Designing a nanobody against Nitrososphaeria ribonuclease HI

Target, ribonuclease HI from Nitrososphaeria: MAISVYVDGSGGPNGGFGYFVKETGESFYEKKPEITNNQAEYMAIIAALKKFVDSTDDIAIFSDSKNTISQLNHEFAINNEKLRELAREAWSLIGKYSKITLLWVPRKENLAGKMLGS

Starting nanobody, numbered sequentially along the chain: QVQLQESGGGLVQPGGSLRLSCAASGFTISSYGMNWVRQAPGEGREWVSSIIRNGGETYYADSVKGRFTIARDNVKNTLYLLMDSLKSDDTAVYYCARIDPRGGERPGFQMSWGQGTQVTVSS

Co-folded model of the target and the binder:
């Protein structure tokens, strides 16, 4: 069974991050003020990874942040230390999965964006 | 056919050193992000280290930083993990893993795994 988890995050004084599960309609949101947009996107992915790390289903995580996906797929270098810390946490979680897919999607296709106000 | 074959594991005393190798075939190792992941007996997998495609940027888990070095030899098409100051907690099967990119204009990835090599640090 494939489970599709859409993530989104936004920074600034009203910053926060969360995810939406297409097949179940489950959602999660956590307010986190004073984070950057890039930090919020990483935190959204981390939340989704933590949620499904023990699942027996095939998990796909969708993000509309091309920068974040390209940093996590080892295509772009990460020069910001806070983002490097978040990337290490994400890779630690990804490494626990026997099978997981991370994918970029355009913003208009991101099911989490409308639900999370991004 | 994409293949990853780990070797170089063995029995070593605490404080010792080992070099693990991951021979790659069916692809050019420098064109992909590469990783080391380990699994201790009775535990889940633990990410150890990564190296970026086409470059030299490297990343390490806190548990191994300063003791382990990931490196790539593009002539031999081989990934290495140089392990120094080994501890009993480093006992695990060590896997080499490749980032498998997902197509075209839409970046994404999965992981492809090797078969593993056993490292045992006896205390």
């Amino acid at each position: 069974m494939a489970i599709s988890v859409y993530v989104d995050g936004s920074g600034g004084p009203n910053g926060g991050f969360g995810y939406f599960v297409k097949e179940t309609g489950e959602s999660f949101y956590e307010k986190k003020p004073e984070i950057t947009n890039n930090q919020a996107e990483y935190m959204a992915i981390i939340a989704a990874l933590k949620k499904f790390v023990d699942s027996t289903d095939d998990i796909a995580i969708f993000s509309d942040s091309k920068n974040t996906i390209s940093q996590l797929n080892h295509e772009f270098a990460i020069n910001n230390e806070k983002l490097r810390e978040l990337a290490r946490e994400a890779w630690s979680l990804i490494g626990k999965y026997s099978k997981i897919t991370l994918l970029w999607v355009p913003r208009k296709e991101n099911l989490a964006g409308k639900m999370l106000g991004s | 056919q994409v293949q990853l074959q780990e070797s170089g594991g063995g029995l070593v005393q605490p404080g010792g050193s080992l070099r693990l190798s991951c021979a790659a075939s069916g692809f050019t190792i420098s064109s992909y992000g590469m990783n080391w992941v380990r699994q201790a007996p009775g535990e889940g997998r633990e990410w150890v280290s990564s190296i970026i495609r086409n470059g030299g940027e490297t990343y390490y888990a806190d548990s191994v930083k300063g003791r382990f070095t990931i490196a790539r030899d593009n002539v031999k098409n081989t990934l290495y993990l140089l392990m120094d100051s080994l501890k009993s907690d480093d006992t695990a099967v060590y896997y080499c893993a490749r980032i498998d990119p997902r197509g075209g204009e839409r970046p994404g990835f999965q992981m492809s795994w090797g078969q593993g090599t056993q490292v045992t640090v006896s205390s």

All structures and binding effects here are computed rather than measured.

Design 1. With G33->L, the nanobody is predicted to bind far more loosely than the starting design, which remains the baseline. G33, in CDR1, only grazes target H74, and with leucine there the complex has no reliable pose. Probably there is no room for the side chain.

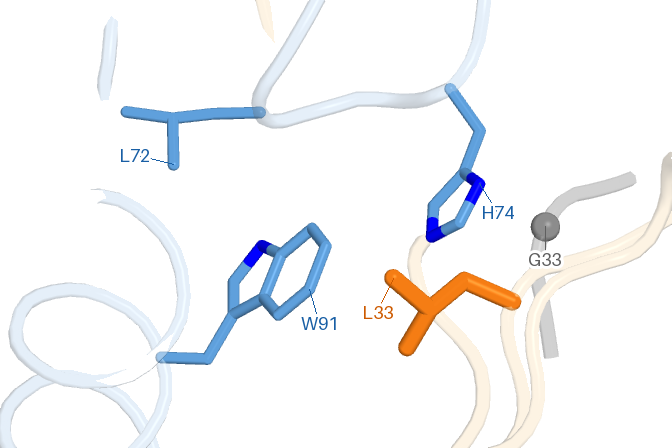
G33->L beside target L72, H74 and W91, with the old residue gray, the new one orange and target residues blue. Each close-up shows one of several predicted models, with close polar atoms joined by dashes; only those that persist from model to model count as bonds in the text.

Design 2. The predicted outcome of P107->K is better binding. The CDR3 proline rests against target K66 and W104, making a backbone hydrogen bond with W104. Lysine keeps the K66 contact and forms a salt bridge to target E75, while binder R106 takes over the backbone bond and binder M111 reaches target I94. The new charge pair and a less constrained backbone plausibly outweigh the losses, which include the salt bridge from binder E57 to target R84. This becomes the baseline.

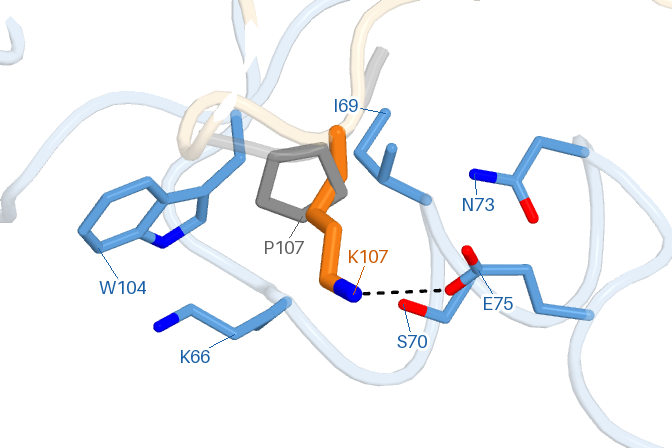
P107->K with target K66, E75 and W104.

Design 3. After E57->L/F109->W, predicted affinity is diminished, so neither replacement is kept. In CDR2, leucine touches target A77 just as glutamate does. In CDR3, tryptophan preserves the phenylalanine's contacts with target L72, N73 and L102 and adds I94, but binder R106 and K107 lose their packing on target L103 and K66. The larger ring may displace the loop, although removing the E57 charge could also matter.

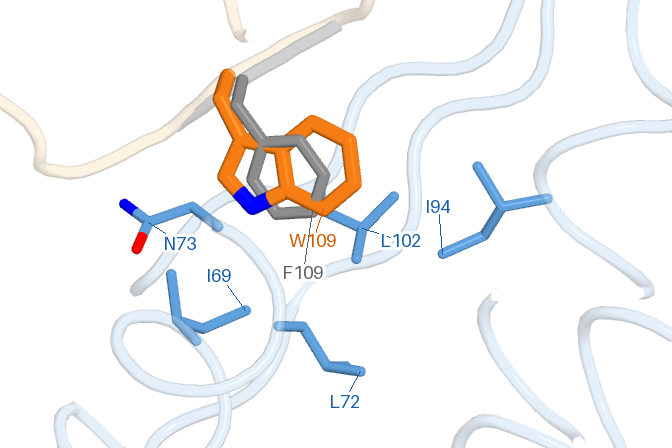
F109->W among target L72, N73, I94 and L102.

Design 4. With Y59->W/E105->I/F109->Q, modelled binding deteriorates sharply, and the baseline stands. No dependable pose emerges, so we can only reason from the old contacts. Y59, in CDR2, hydrogen-bonds to the backbone of target I78 and lies against R84 and W91, whereas binder E105 merely brushes target W104. Tryptophan lacks the tyrosine hydroxyl, and glutamine at 109 brings a polar amide to a largely hydrophobic patch. Either could be costly.

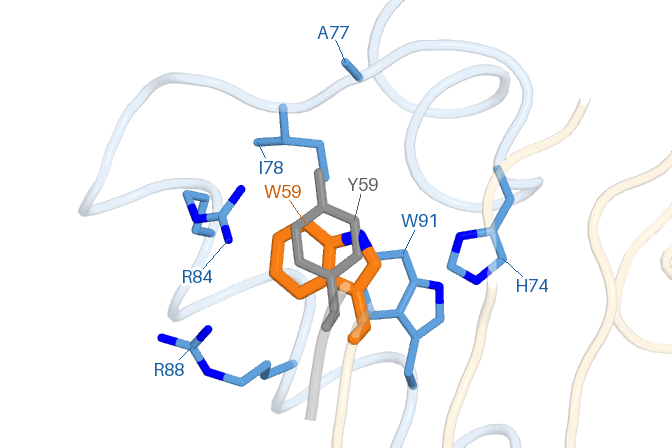
Y59->W near target I78, R84 and W91.

Design 5. Introducing S50->R/F109->M greatly lowers predicted affinity, and the pair is dropped. The small S50 of CDR2 touches and hydrogen-bonds to target H74, where arginine is probably too bulky. Methionine keeps position 109 hydrophobic but gives up the flat ring. The variant cannot be placed with confidence, and the two effects cannot be separated.

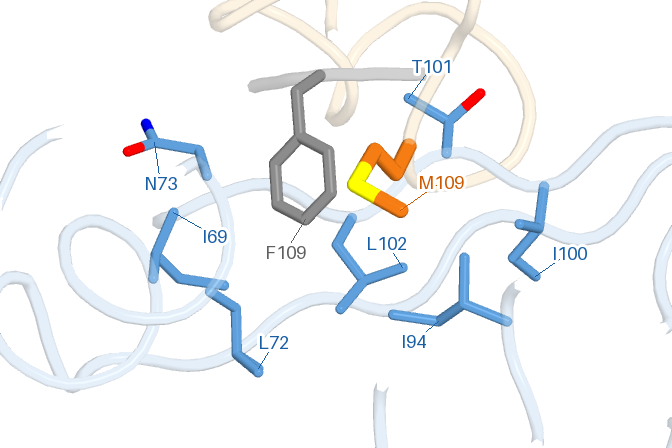
F109->M, laid onto the baseline pose, with target L72, N73 and L102.

Design 6. For R106->S/Q110->M, computed affinity falls far below the baseline, which stays. Both residues tie CDR3 to a target strand: R106 through L103 and the W104 backbone, with a further salt bridge to target E109, and Q110 through a hydrogen bond to T101. Serine instead bonds to target S70 and E75, methionine hardly reaches T101, and binder K107 loses its salt bridge. This suggests that the loop slips away from the strand.

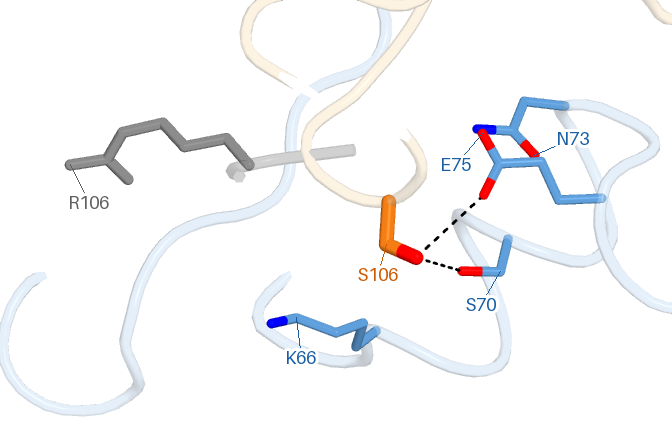
R106->S, with the old binder laid onto the new pose, near target S70 and E75.

Design 7. With I99->H/K107->Y/F109->Q, the nanobody is expected to bind much more loosely, so nothing carries forward. In the baseline, I99 of CDR3 sits against target N73 and H74, K107 pairs with target E75, and F109 covers target L72 and L102. The variant has no trustworthy pose, perhaps because it removes a charge and two hydrophobic side chains at once.

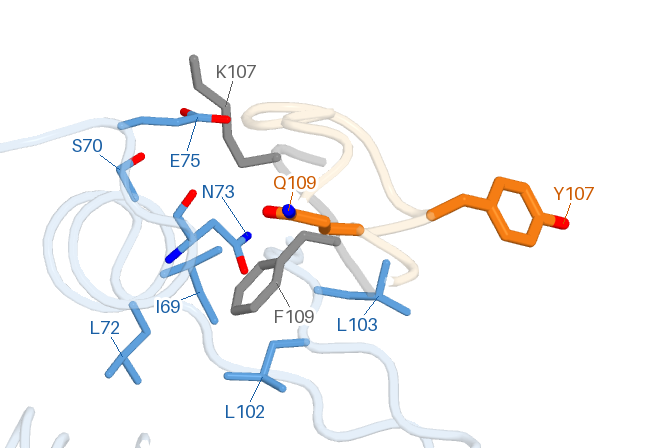
F109->Q and K107->Y with target L72, N73, E75 and L102.

Design 8. The outcome of G33->N is a large predicted loss of binding, and glycine stays. Again, a glancing contact with target H74 gives way to an uncertain pose. Since a polar side chain fares as badly as a hydrophobic one, the likely requirement is glycine's small size or its backbone freedom.

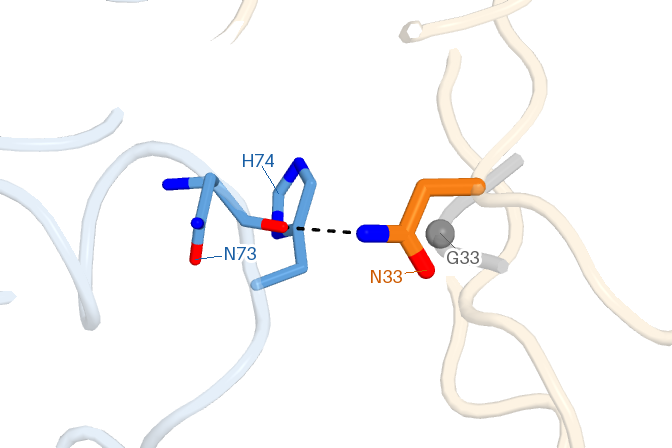
G33->N beside target N73 and H74.

Design 9. After I52->Q, predicted affinity is diminished, and the baseline is unchanged. This CDR2 isoleucine lies against target H74 and A77. Glutamine keeps both contacts and adds a hydrogen bond to the backbone of target F76, so the contacts alone do not explain the loss. Possibly that bond fails to repay the cost of stripping water from the amide.

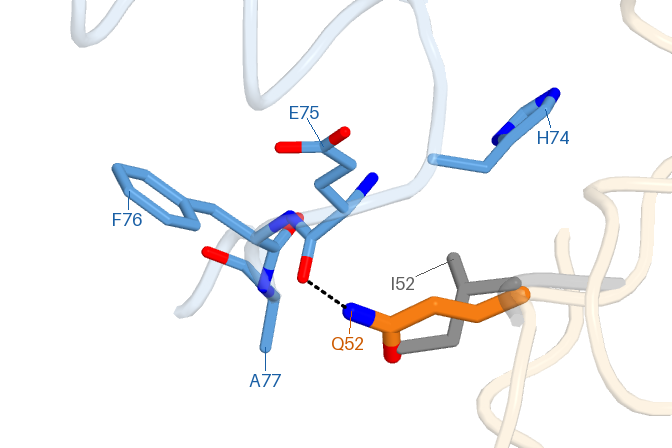
I52->Q against target H74, E75, F76 and A77.

Design 10. With S30->N/R106->T/M111->L, modelled binding improves, and all three enter the baseline. Position 30, in CDR1, has no persistent target contact before or after. Threonine gives up the arginine's backbone bond to target W104 and salt bridge to target E109, only skimming L103 and W104, and leucine touches target I94 more lightly than methionine does. These thinner contacts do not account for the gain, but they show that the arginine is dispensable here.

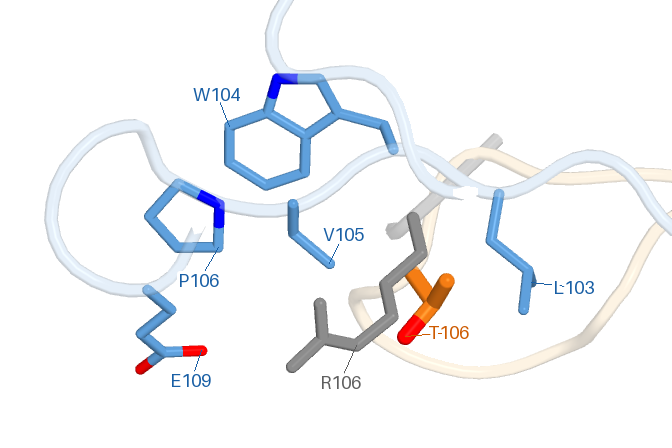
R106->T near target L103, W104 and E109.

Design 11. Introducing R102->N/F109->N lowers predicted affinity steeply, and both are discarded. In the baseline, R102 of CDR3 leans on target T101, while F109 nestles among target I69, L72, N73 and L102. The variant finds no convincing pose. A short, polar asparagine seems a poor substitute for that ring, though the replacement at 102 may contribute.

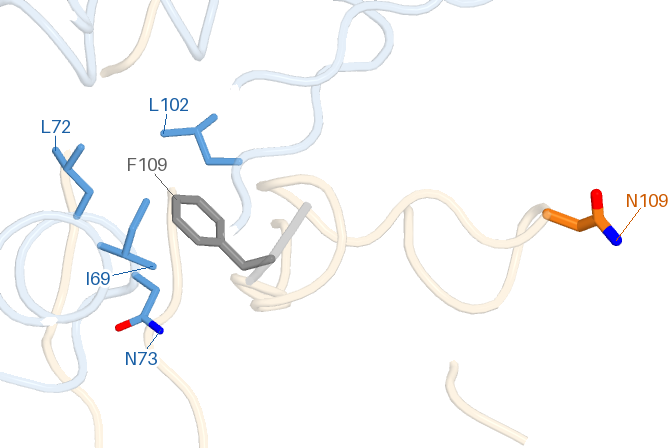
F109->N, laid onto the baseline pose, with target I69, L72, N73 and L102.

Design 12. For S50->M, computed affinity falls a long way, so serine is retained. Methionine still touches target H74 and extends to W91, but the hydrogen bond to H74 is gone. As a single replacement, this is good evidence that the site prefers a small hydroxyl-bearing residue to extra hydrophobic bulk, which also fits the arginine variant.

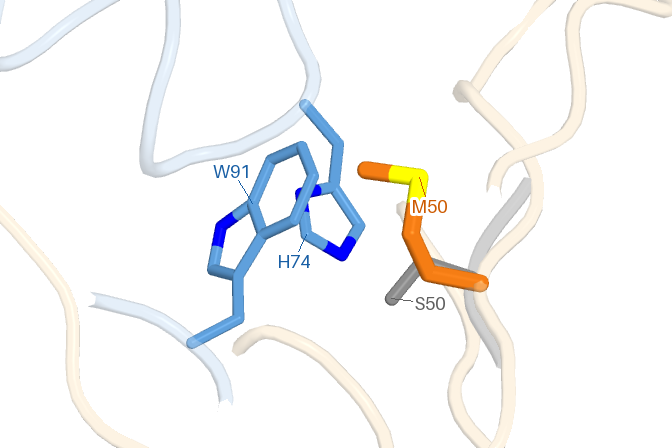
S50->M with target H74 and W91.

Design 13. With I52->L/R53->A/F109->L, predicted binding is far looser, and the baseline holds. Binder I52 spans the target loop from H74 to A77, and its neighbor R53 makes a backbone hydrogen bond with target H74 and a salt bridge to E75. Alanine cannot form that bridge, and the leucines alter shape at two packing sites. With three replacements and no reliable pose, the cause remains open.

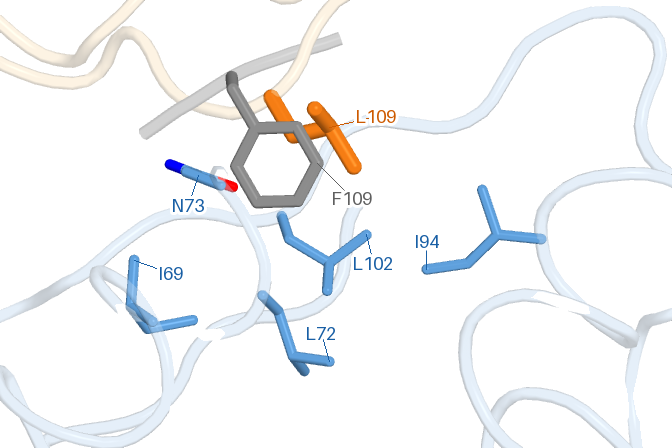
F109->L among target I69, L72, N73, I94 and L102.

Design 14. The predicted outcome of I52->R/R53->Y/I99->L is a heavy loss of binding, and none is kept. The original residues together grip the target from N73 to A77, whereas the variant has no well-defined placement. A long, charged side chain at 52 may disrupt that fit, but so might the ring at 53 or the altered branching at 99.

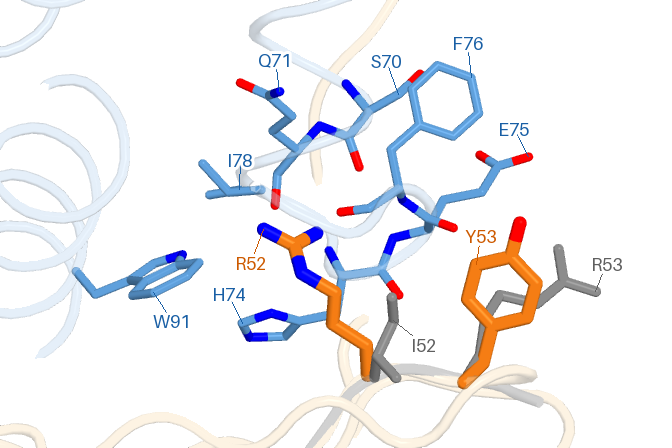
I52->R and R53->Y, laid onto the baseline pose, near target H74, E75 and F76.

Design 15. After R102->H/G108->M/Q110->K, expected affinity is much diminished, leaving the baseline in place. Histidine loses the arginine's contact with target T101, and lysine loses the glutamine's hydrogen bond to it. Methionine packs against target T101 and L103, where glycine makes little contact, but this does not rescue the design. As in design 6, losing Q110 accompanies a large drop, which hints that its hydrogen bond matters.

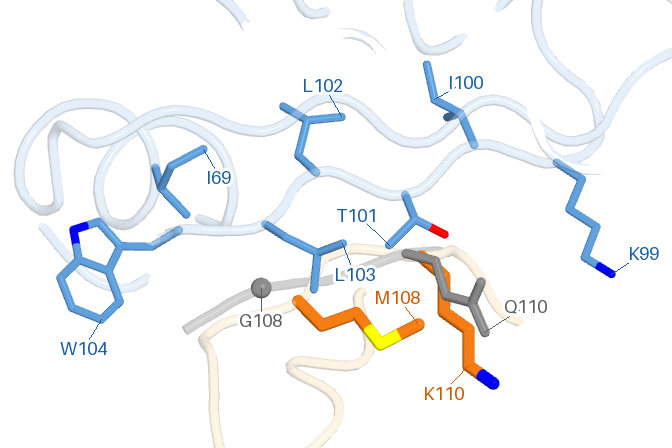
G108->M and Q110->K along target I100, T101, L102 and L103.

Design 16. With I99->T/R102->L, modelled binding improves, and both are kept. Threonine preserves the packing against target N73 and H74 and adds a hydrogen bond to H74, while binder N35 loses its own. At binder position 102, contact shifts from target T101 to L103, a natural hydrophobic partner for leucine. Elsewhere, binder W47, T58 and Y59 gain contacts with target S92, R84 and I78, respectively, and binder R53 loses its salt bridge. Either replacement could be responsible for the gain.

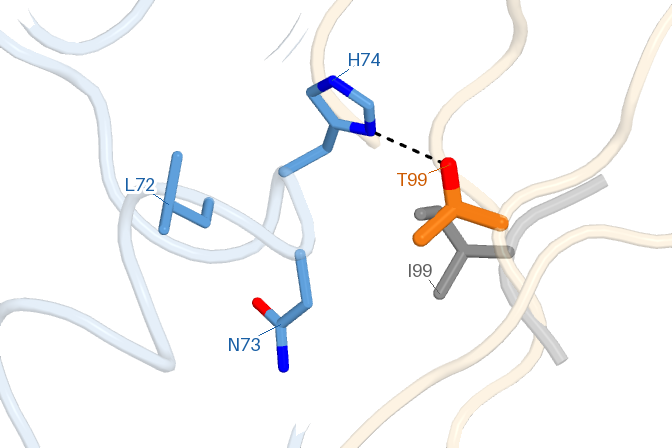
I99->T beside target L72, N73 and H74.

Design 16 is the best overall and is predicted to bind far better than the start. It carries S30->N/I99->T/R102->L/R106->T/P107->K/M111->L.

Final sequence: QVQLQESGGGLVQPGGSLRLSCAASGFTINSYGMNWVRQAPGEGREWVSSIIRNGGETYYADSVKGRFTIARDNVKNTLYLLMDSLKSDDTAVYYCARTDPLGGETKGFQLSWGQGTQVTVSS

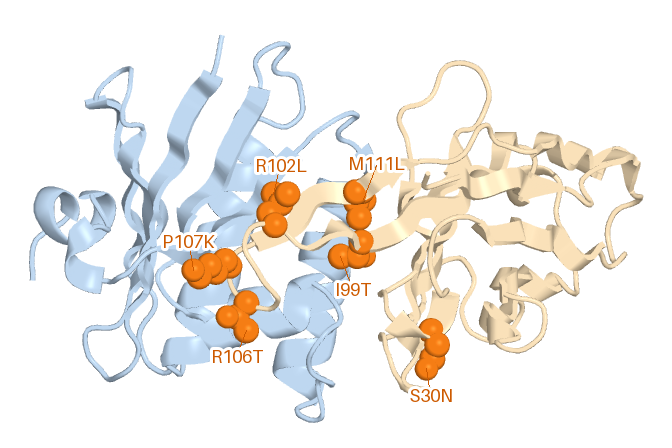
The final complex, with the target pale blue, the binder pale orange and side chains that differ from the start as orange spheres.

The predictions favor a close fit around target H74 and its loop: glycine at binder position 33, a small hydrogen-bonding serine at 50, hydrophobic isoleucine at 52 and a compact, branched residue such as threonine at 99. Alongside these, the binder's aromatic W47 and Y59 cover the target helix bearing R84, R88 and W91.

Along the target strand from T101 to W104, they favor a CDR3 with phenylalanine at 109, hydrogen-bonding glutamine at 110 and leucine at 102, although none of these positions is tested alone. Lysine at 107 is the only isolated gain. In the final model it makes a backbone bond with target W104 and no longer pairs with E75, so its benefit may go beyond charge.

The things to avoid are bulk at binder positions 33 and 50, polarity at 52, and probably any replacement of F109 or Q110. Added contacts alone are a poor guide, since several designs gain one and still lose predicted affinity.